# Antibody side chains at the surface of an anti-sigma factor antagonist

The target is an anti-sigma factor antagonist from Ectothiorhodospiraceae, or possibly one domain of it.

Target sequence: MPLTTSYSDEDGELIIRISGQFDFGLHRDFRDAYRNATGVRRFVVDLADTEYMDSSALGMLLLLREHAESHSSQVELRNVSGELERILRIANFHQLFPMRN

The binder is an antibody Fv of 226 residues.

Starting design: VH: QVQLVQSGAEVRKPGASVKVSCKASGDNFRLLIISWVRQAPGQGLEWMGSIDGLFDRAAYAQKFQGRVTITADESTSTAYMELSSLRSEDTAIYYCARHTVQRLYFDSWGKGTLVTVSS VL: DIQMTQSPSTLSASIGDRVTITCRASEGIDGVLAWYQQKPGKAPKLLIYKASTLESGAPSRFSGSGSGTDFTLTISSLQPDDFATYYCQQVLEFPYTFGGGTKLEIK

Backbone model:
Amino acid sequence: MPLTTSYSDEDGELIIRISGQFDFGLHRDFRDAYRNATGVRRFVVDLADTEYMDSSALGMLLLLREHAESHSSQVELRNVSGELERILRIANFHQLFPMRN
Amino acid sequence: QVQLVQSGAEVRKPGASVKVSCKASGDNFRLLIISWVRQAPGQGLEWMGSIDGLFDRAAYAQKFQGRVTITADESTSTAYMELSSLRSEDTAIYYCARHTVQRLYFDSWGKGTLVTVSS
Amino acid sequence: DIQMTQSPSTLSASIGDRVTITCRASEGIDGVLAWYQQKPGKAPKLLIYKASTLESGAPSRFSGSGSGTDFTLTISSLQPDDFATYYCQQVLEFPYTFGGGTKLEIK
Repeated sequence: MPLTTSYSDEDGELIIRISGQFDFGLHRDFRDAYRNATGVRRFVVDLADTEYMDSSALGMLLLLREHAESHSSQVELRNVSGELERILRIANFHQLFPMRN
Repeated sequence: QVQLVQSGAEVRKPGASVKVSCKASGDNFRLLIISWVRQAPGQGLEWMGSIDGLFDRAAYAQKFQGRVTITADESTSTAYMELSSLRSEDTAIYYCARHTVQRLYFDSWGKGTLVTVSS
Repeated sequence: DIQMTQSPSTLSASIGDRVTITCRASEGIDGVLAWYQQKPGKAPKLLIYKASTLESGAPSRFSGSGSGTDFTLTISSLQPDDFATYYCQQVLEFPYTFGGGTKLEIK
């Protein structure tokens, strides 16, 4: 499945896992993953299995960040490595999102 | 300040193609996203598609899929929009507009390129 | 596609008037909405983003409001420079659709 979600009770985290292509084709599924969630302390976008991303994916991350800010929640990128990490740093997204393993 | 400089007015016959350029100056092209928006005489604005300099990948509105090609040349900081199989209804001003990978809203626009399709 | 419906299509007003222009989305857009001003022969210019945030350099007499599907642009005291056509745009999802425009004319 290209996008899955899980909730971690212990940390209050909603984990959005992206597998394969993180692009425009996921925008509805990505928005639906978070927009009605309640009680979330932190949204996590897990990129461990992400093979590719484009500018629409960057836009989706920005919209998630705006959603989280308006709900007193945080957003974190997790398991970012290789070419994706290089791209995110060129775009200065490391200044907008904590990037964790 | 980023400036978007578009190519000059074009006249074409029905069935032909046209290619419009949009040169971005004063900014890092890799961080820009260039959208193409058209406006027929007396009509509103219509988004056609976009391309980003970082990923070199285009997206298109379904209405234009198969007729429009949007490309970019990072070495010249220039985006191109090519529209094929032209019809009289394609007569319009074609704008390029930019936003960045960190900002979704179109905060700078070219002056527009008039494309006239007439027999 | 998310459709944006603006009203009125034409509005006549006098200098000093309070002017309100509306924009309705066919579904909720989470406030991901921009307003543009366009003068004859010129490109559009970003005026308001995120539904209510004034773009740097835009006059403070402009304000935006709304949520869900219903949005408004307000000019508190109309000035000569404000006679133009105004467009709303959703930037939530492709295609990034515009409203049909509201032409603001001097009475």

The site is largely helical. It includes the target's Phe24, His27, Arg28 and Arg31, a stretch from Ser55 to Glu66, and a mostly nonpolar patch from Ile87 to Leu96. Loops contribute Asp23, Tyr52, Met53, Asp54 and Asn92.

Binder residues carry H: or L: for the heavy or light chain and are numbered sequentially along each; unprefixed residues are the target's. All structures and effects on binding here are computational calls from a model, not measurements. Each mutant is built on the running best and compared with it.

## L:Lys50→Asn

Following L:Lys50→Asn, the complex shows impaired predicted binding. The lysine, in CDR-L2, rests against Glu66. Asparagine is shorter and neutral, so it may lose both reach and a favorable charge near that acid. The model cannot place this mutant reliably, which leaves the explanation tentative. The starting design remains the running best.

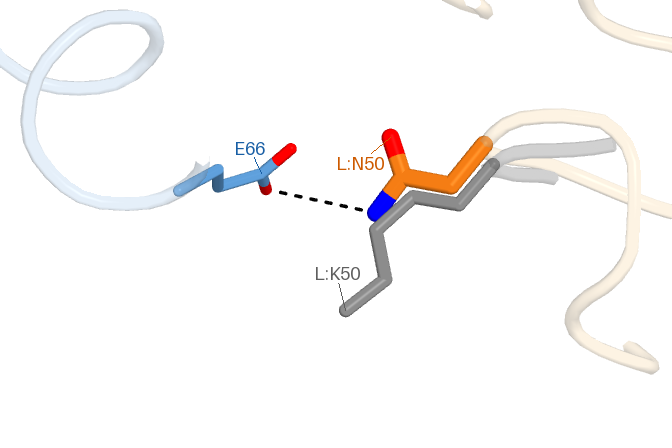
L:Lys50→Asn beside Glu66, with the old side chain in gray, the new one in orange and the target in blue. Throughout, dashed lines are the polar contacts of just the one model drawn; the text goes by what most predictions agree on, which may be fewer bonds.

## H:Gln102→Leu

Our model suggests that H:Gln102→Leu severely hinders recognition of the target. This CDR-H3 glutamine hydrogen-bonds to the backbone of Ala91 while lying against Phe93 and Leu96. Leucine could suit those nonpolar neighbors but cannot make the bond, a plausible cause of the loss, although the mutant's pose is too uncertain to inspect. Glutamine stays.

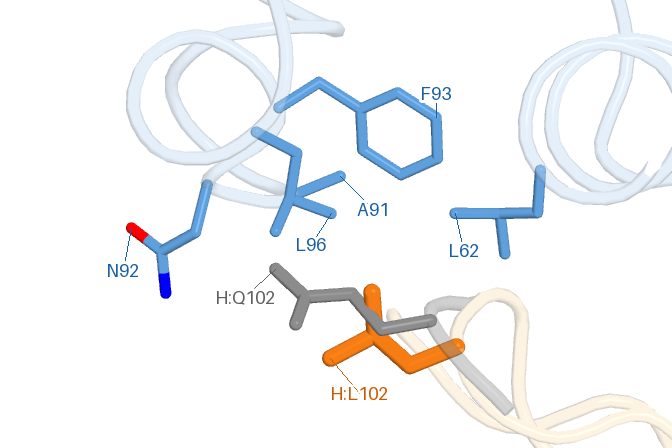
H:Gln102→Leu with Leu62, Ala91, Asn92, Phe93 and Leu96.

## H:Arg103→Ser

For H:Arg103→Ser, the computed call is better. Both side chains only graze Leu62 from CDR-H3, so no new contact explains the gain. Removing a large charged group near a nonpolar surface may help. This mutant becomes the running best.

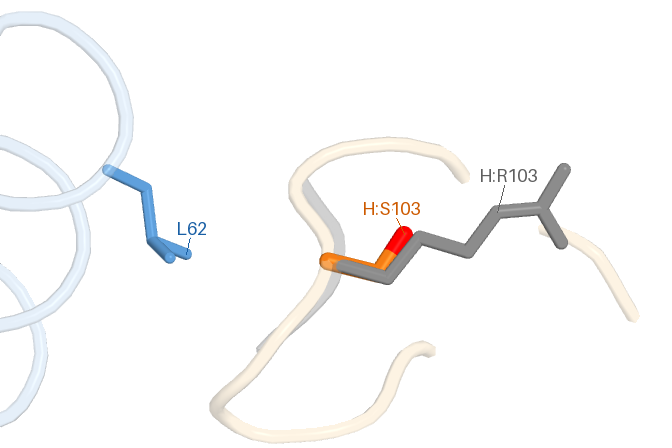
H:Arg103→Ser near Leu62.

## H:Phe55→Asp

With H:Phe55→Asp, predicted binding is greatly impaired. The CDR-H2 ring nestles among Met53, Asp54, Ser55, Leu58 and Ile87. The mutant has no dependable pose, but aspartate would presumably leave that space unfilled and bring a negative charge close to Asp54. The swap is dropped.

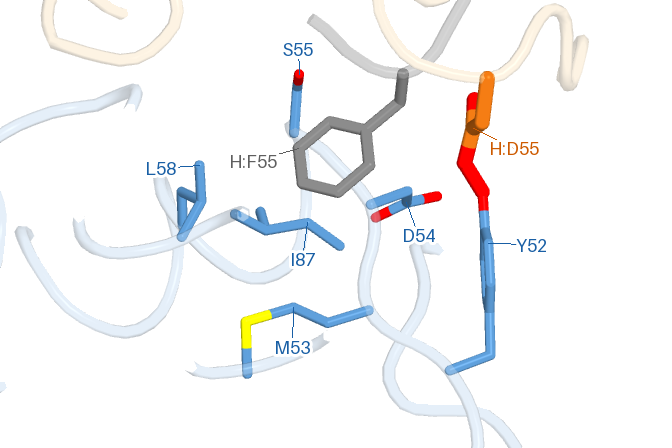
H:Phe55→Asp with Tyr52, Met53, Asp54, Ser55, Leu58 and Ile87.

## L:Glu27→Gln

The model suggests that L:Glu27→Gln hinders recognition. The CDR-L1 glutamate forms a salt bridge with Arg28, whereas glutamine holds no lasting contact with the target. A bridge gained between H:Arg57 and Asp23 does not compensate. Since the two side chains are nearly the same shape, charge is probably what matters, and glutamate is retained.

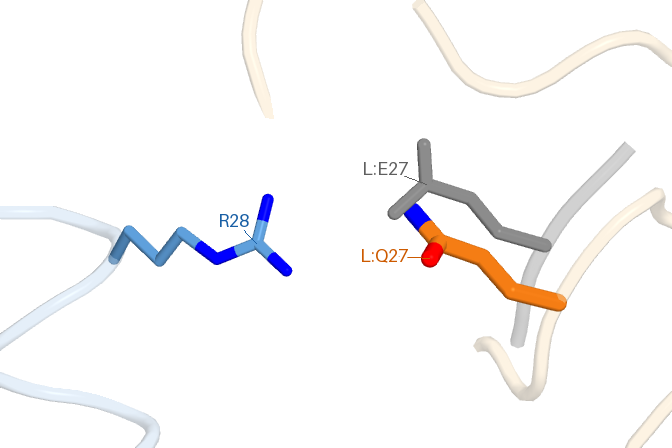
L:Glu27→Gln beside Arg28.

## L:Phe94→Val

The computed call on L:Phe94→Val is far worse. In CDR-L3, the phenylalanine sits against the target's Phe24, which valine scarcely reaches. H:Gln102 also loses a hydrogen bond that it makes to the Asn92 backbone in the running best. Valine appears too short to hold this nonpolar contact and is not kept.

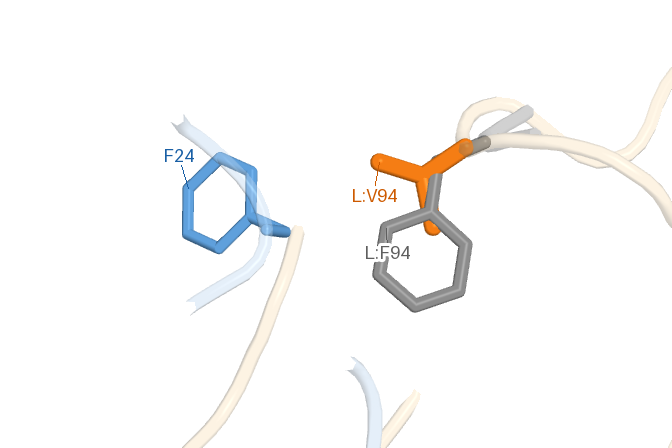
L:Phe94→Val beside Phe24.

## H:Leu54→Tyr

Following H:Leu54→Tyr, the complex shows much weaker predicted binding. The CDR-H2 leucine contacts Ile87. Tyrosine keeps that contact and adds hydrogen bonds to Glu83 and Arg86, while H:Leu31 picks up Ala91. However, H:Phe55 loses Leu58 and L:Glu93 loses Phe24. The larger ring may shift the binder enough to spoil packing elsewhere, showing that added hydrogen bonds need not improve a design. Leucine stays.

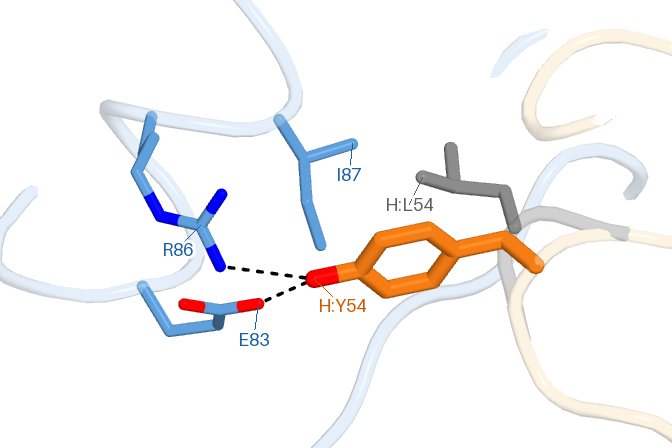
H:Leu54→Tyr with Glu83, Arg86 and Ile87, the old binder laid onto the new pose.

## H:Gln102→Val

Our model suggests that H:Gln102→Val strongly hinders recognition. In the running best, glutamine bonds to the backbone of both Ala91 and Asn92 and touches Phe93 and Leu96. The valine mutant cannot be positioned with confidence. Neither leucine nor valine offers a side-chain hydrogen bond, which supports the inference that the amide is important. The running best is unchanged.

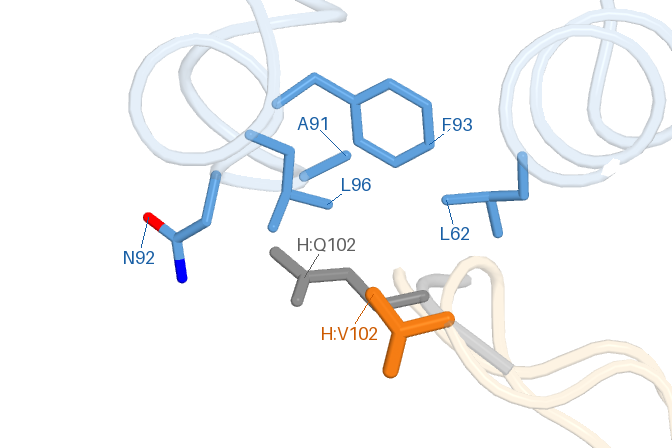
H:Gln102→Val with Leu62, Ala91, Asn92, Phe93 and Leu96.

## H:Arg57→Lys

For H:Arg57→Lys, the computed call is little difference. In the running best, this CDR-H2 arginine hydrogen-bonds to Tyr52 and forms a salt bridge with Asp54. Lysine gives up Tyr52 but lies against Asp54 and keeps the bridge, and L:Leu92 gains contact with Leu63. Either positive side chain seems adequate beside this acidic loop. With no clear gain, arginine stays.

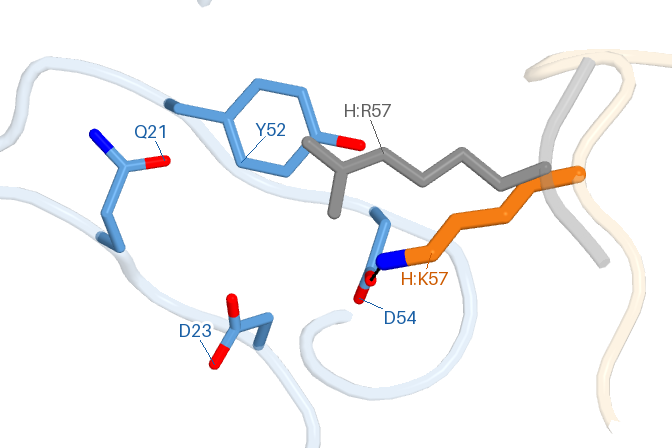
H:Arg57→Lys with Gln21, Asp23, Tyr52 and Asp54.

## H:Phe55→Val, H:Leu104→Gln and L:Glu93→Tyr

After H:Phe55→Val, H:Leu104→Gln and L:Glu93→Tyr together, predicted binding is impaired. Valine retains only Asp54 from the ring's contacts. In CDR-H3, H:Gln104 loses the leucine's contact with Leu63 and just brushes Gly59. In CDR-L3, the glutamate had touched Phe24, bonded to His27 and bridged to Arg28; tyrosine instead lies along His27, Arg28 and Arg31, hydrogen-bonding to the last.

Elsewhere, H:Ala59 reaches Phe24, and H:Asp52 gains a bond to the Ser55 backbone but comes close to the like-charged Asp54. H:Arg57 loses its bridge to Asp54, and H:Gln102 loses Asn92 and Leu96. Lost nonpolar packing is a plausible cause, but no single swap can be blamed. None is carried forward.

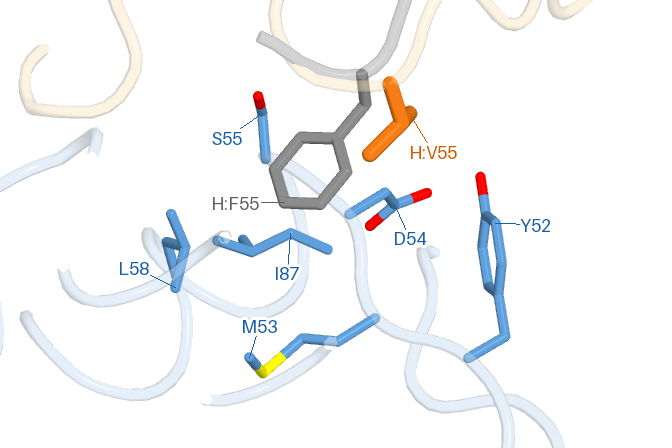
The H:Phe55→Val swap with Tyr52, Met53, Asp54, Ser55, Leu58 and Ile87.

## H:Phe55→Leu

The model suggests that H:Phe55→Leu severely hinders recognition. Leucine touches Asp54 but loses Met53, Ser55, Leu58 and Ile87. Also gone are the H:Arg57 bridge to Asp54, the H:Gln102 bond to Asn92 and the L:Glu93 contact with Phe24. Being hydrophobic is apparently not enough here; the ring's size and flat shape seem to count. Phenylalanine stays.

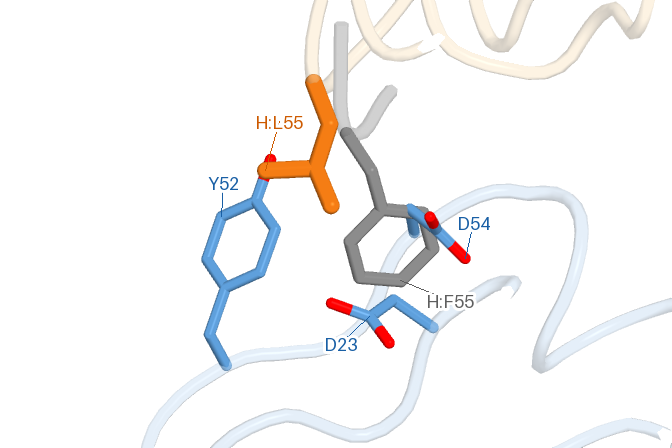
H:Phe55→Leu with Asp23, Tyr52 and Asp54, the old binder laid onto the new pose.

## H:His99→Arg

The computed call on H:His99→Arg is better. Neither residue makes a persistent target contact from this CDR-H3 position, so the contacts do not explain the result, though an effect on loop shape is possible. H:Arg99 joins H:Ser103 in the running best.

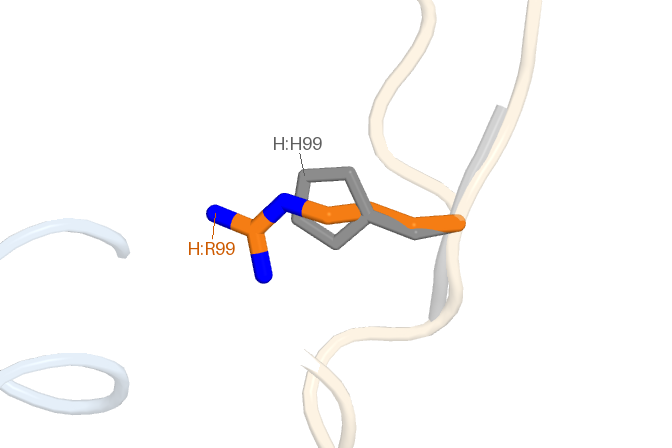
H:His99→Arg, with no target residue close enough to be drawn.

## H:Phe55→Leu alongside H:Arg99

Following H:Phe55→Leu on the updated running best, the complex shows impaired predicted binding, though less severely than before. Leucine again keeps only Asp54. H:Asp52 gains a bond to the Ser55 backbone, while H:Leu54 loses Ile87. The same loss of packing on both backgrounds strengthens the case for the ring, which is retained.

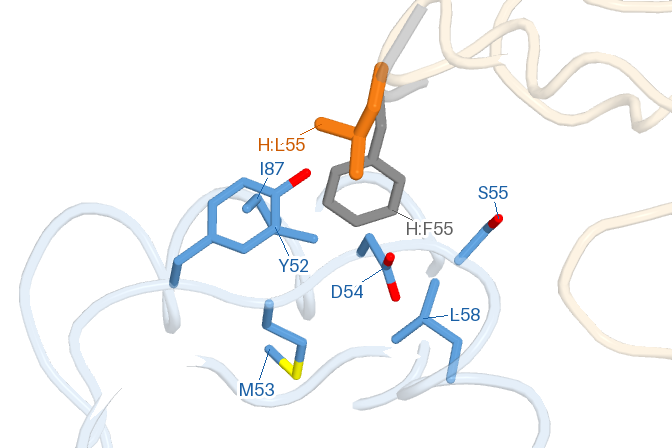
H:Phe55→Leu with Tyr52, Met53, Asp54, Ser55, Leu58 and Ile87.

## H:Leu104→Lys

Our model suggests that H:Leu104→Lys leaves recognition about the same. Leucine covers Gly59 and Leu63, and lysine keeps Leu63. Its long carbon chain can probably stand in for leucine there, something glutamine did not do in the earlier combined mutant. The running best keeps leucine.

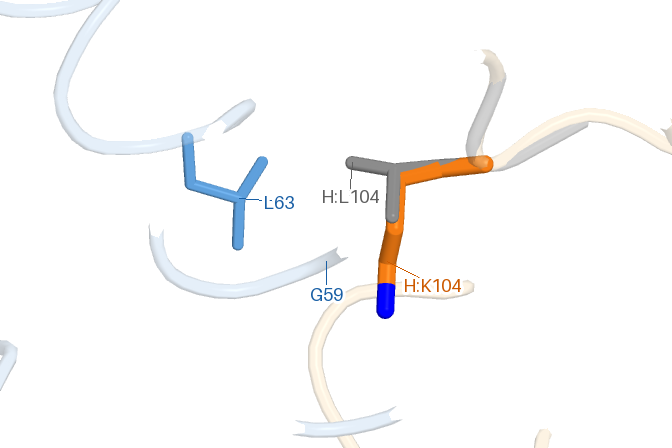
H:Leu104→Lys beside Gly59 and Leu63.

## H:Ile33→Val, L:Glu93→Met and L:Phe94→Leu

For H:Ile33→Val, L:Glu93→Met and L:Phe94→Leu together, the computed call is better. In CDR-H1, valine only skims Ser55, which isoleucine contacted fully. Methionine gives up the glutamate's Phe24 contact, His27 hydrogen bond and Arg28 salt bridge, and instead lies against His27 and Arg28. L:Leu94 keeps contact with Phe24, as the shorter valine largely failed to do.

H:Leu31 gains Ala91 while H:Val101 loses it, and H:Arg57 loses its bridge to Asp54. Nonpolar packing from CDR-L3 may suit this helix face, but the gain cannot be assigned to any one swap. All three are carried forward.

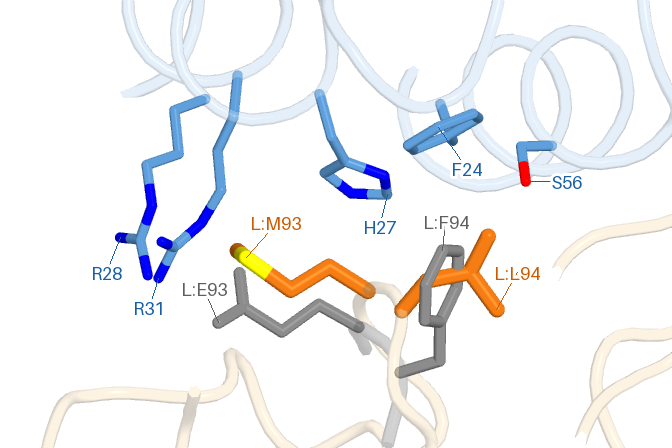
L:Glu93→Met and L:Phe94→Leu with Phe24, His27, Arg28, Arg31 and Ser56.

## The resulting design

The best design overall carries H:Ile33→Val, H:His99→Arg, H:Arg103→Ser, L:Glu93→Met and L:Phe94→Leu. It is predicted to bind far better than the start, and its interface is modelled with confidence.

Final design: VH: QVQLVQSGAEVRKPGASVKVSCKASGDNFRLLVISWVRQAPGQGLEWMGSIDGLFDRAAYAQKFQGRVTITADESTSTAYMELSSLRSEDTAIYYCARRTVQSLYFDSWGKGTLVTVSS VL: DIQMTQSPSTLSASIGDRVTITCRASEGIDGVLAWYQQKPGKAPKLLIYKASTLESGAPSRFSGSGSGTDFTLTISSLQPDDFATYYCQQVLMLPYTFGGGTKLEIK

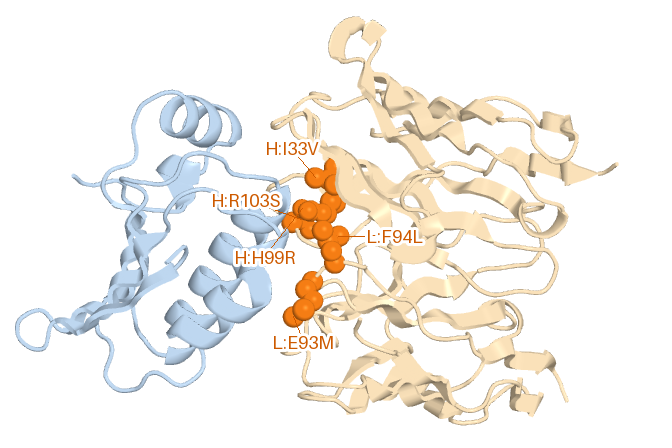
The whole final complex, with the target in pale blue, the binder in pale orange and side chains that differ from the start as orange spheres.

## What this target wants from a binder

The predictions favor two heavy-chain anchors: the H:Phe55 ring among Met53, Asp54, Ser55, Leu58 and Ile87, and the H:Gln102 amide bonded to the Ala91 backbone beside Phe93 and Leu96. Around them, H:Leu31, H:Leu54 and H:Val101 cover the nonpolar surface from Leu58 to Ile87, Ile90 and Ala91. Leucine or lysine serves at H:104 against Leu63, and arginine or lysine at H:57 near Asp23 and Asp54. Serine at H:103 and arginine at H:99 are favored despite little or no direct contact.

On the light chain, the predictions favor acids facing the target's arginines: L:Glu27 at Arg28 and, though never varied, L:Asp30 at Arg31. They also favor lysine over asparagine at L:50 and a nonpolar side chain at L:94 long enough to reach Phe24. L:93 need not be acidic, as methionine fits there in combination with its accompanying swaps.

The modelled outcomes argue against a smaller or acidic residue at H:55, a purely aliphatic one at H:102, tyrosine at H:54, valine at L:94 and loss of the charge at L:27.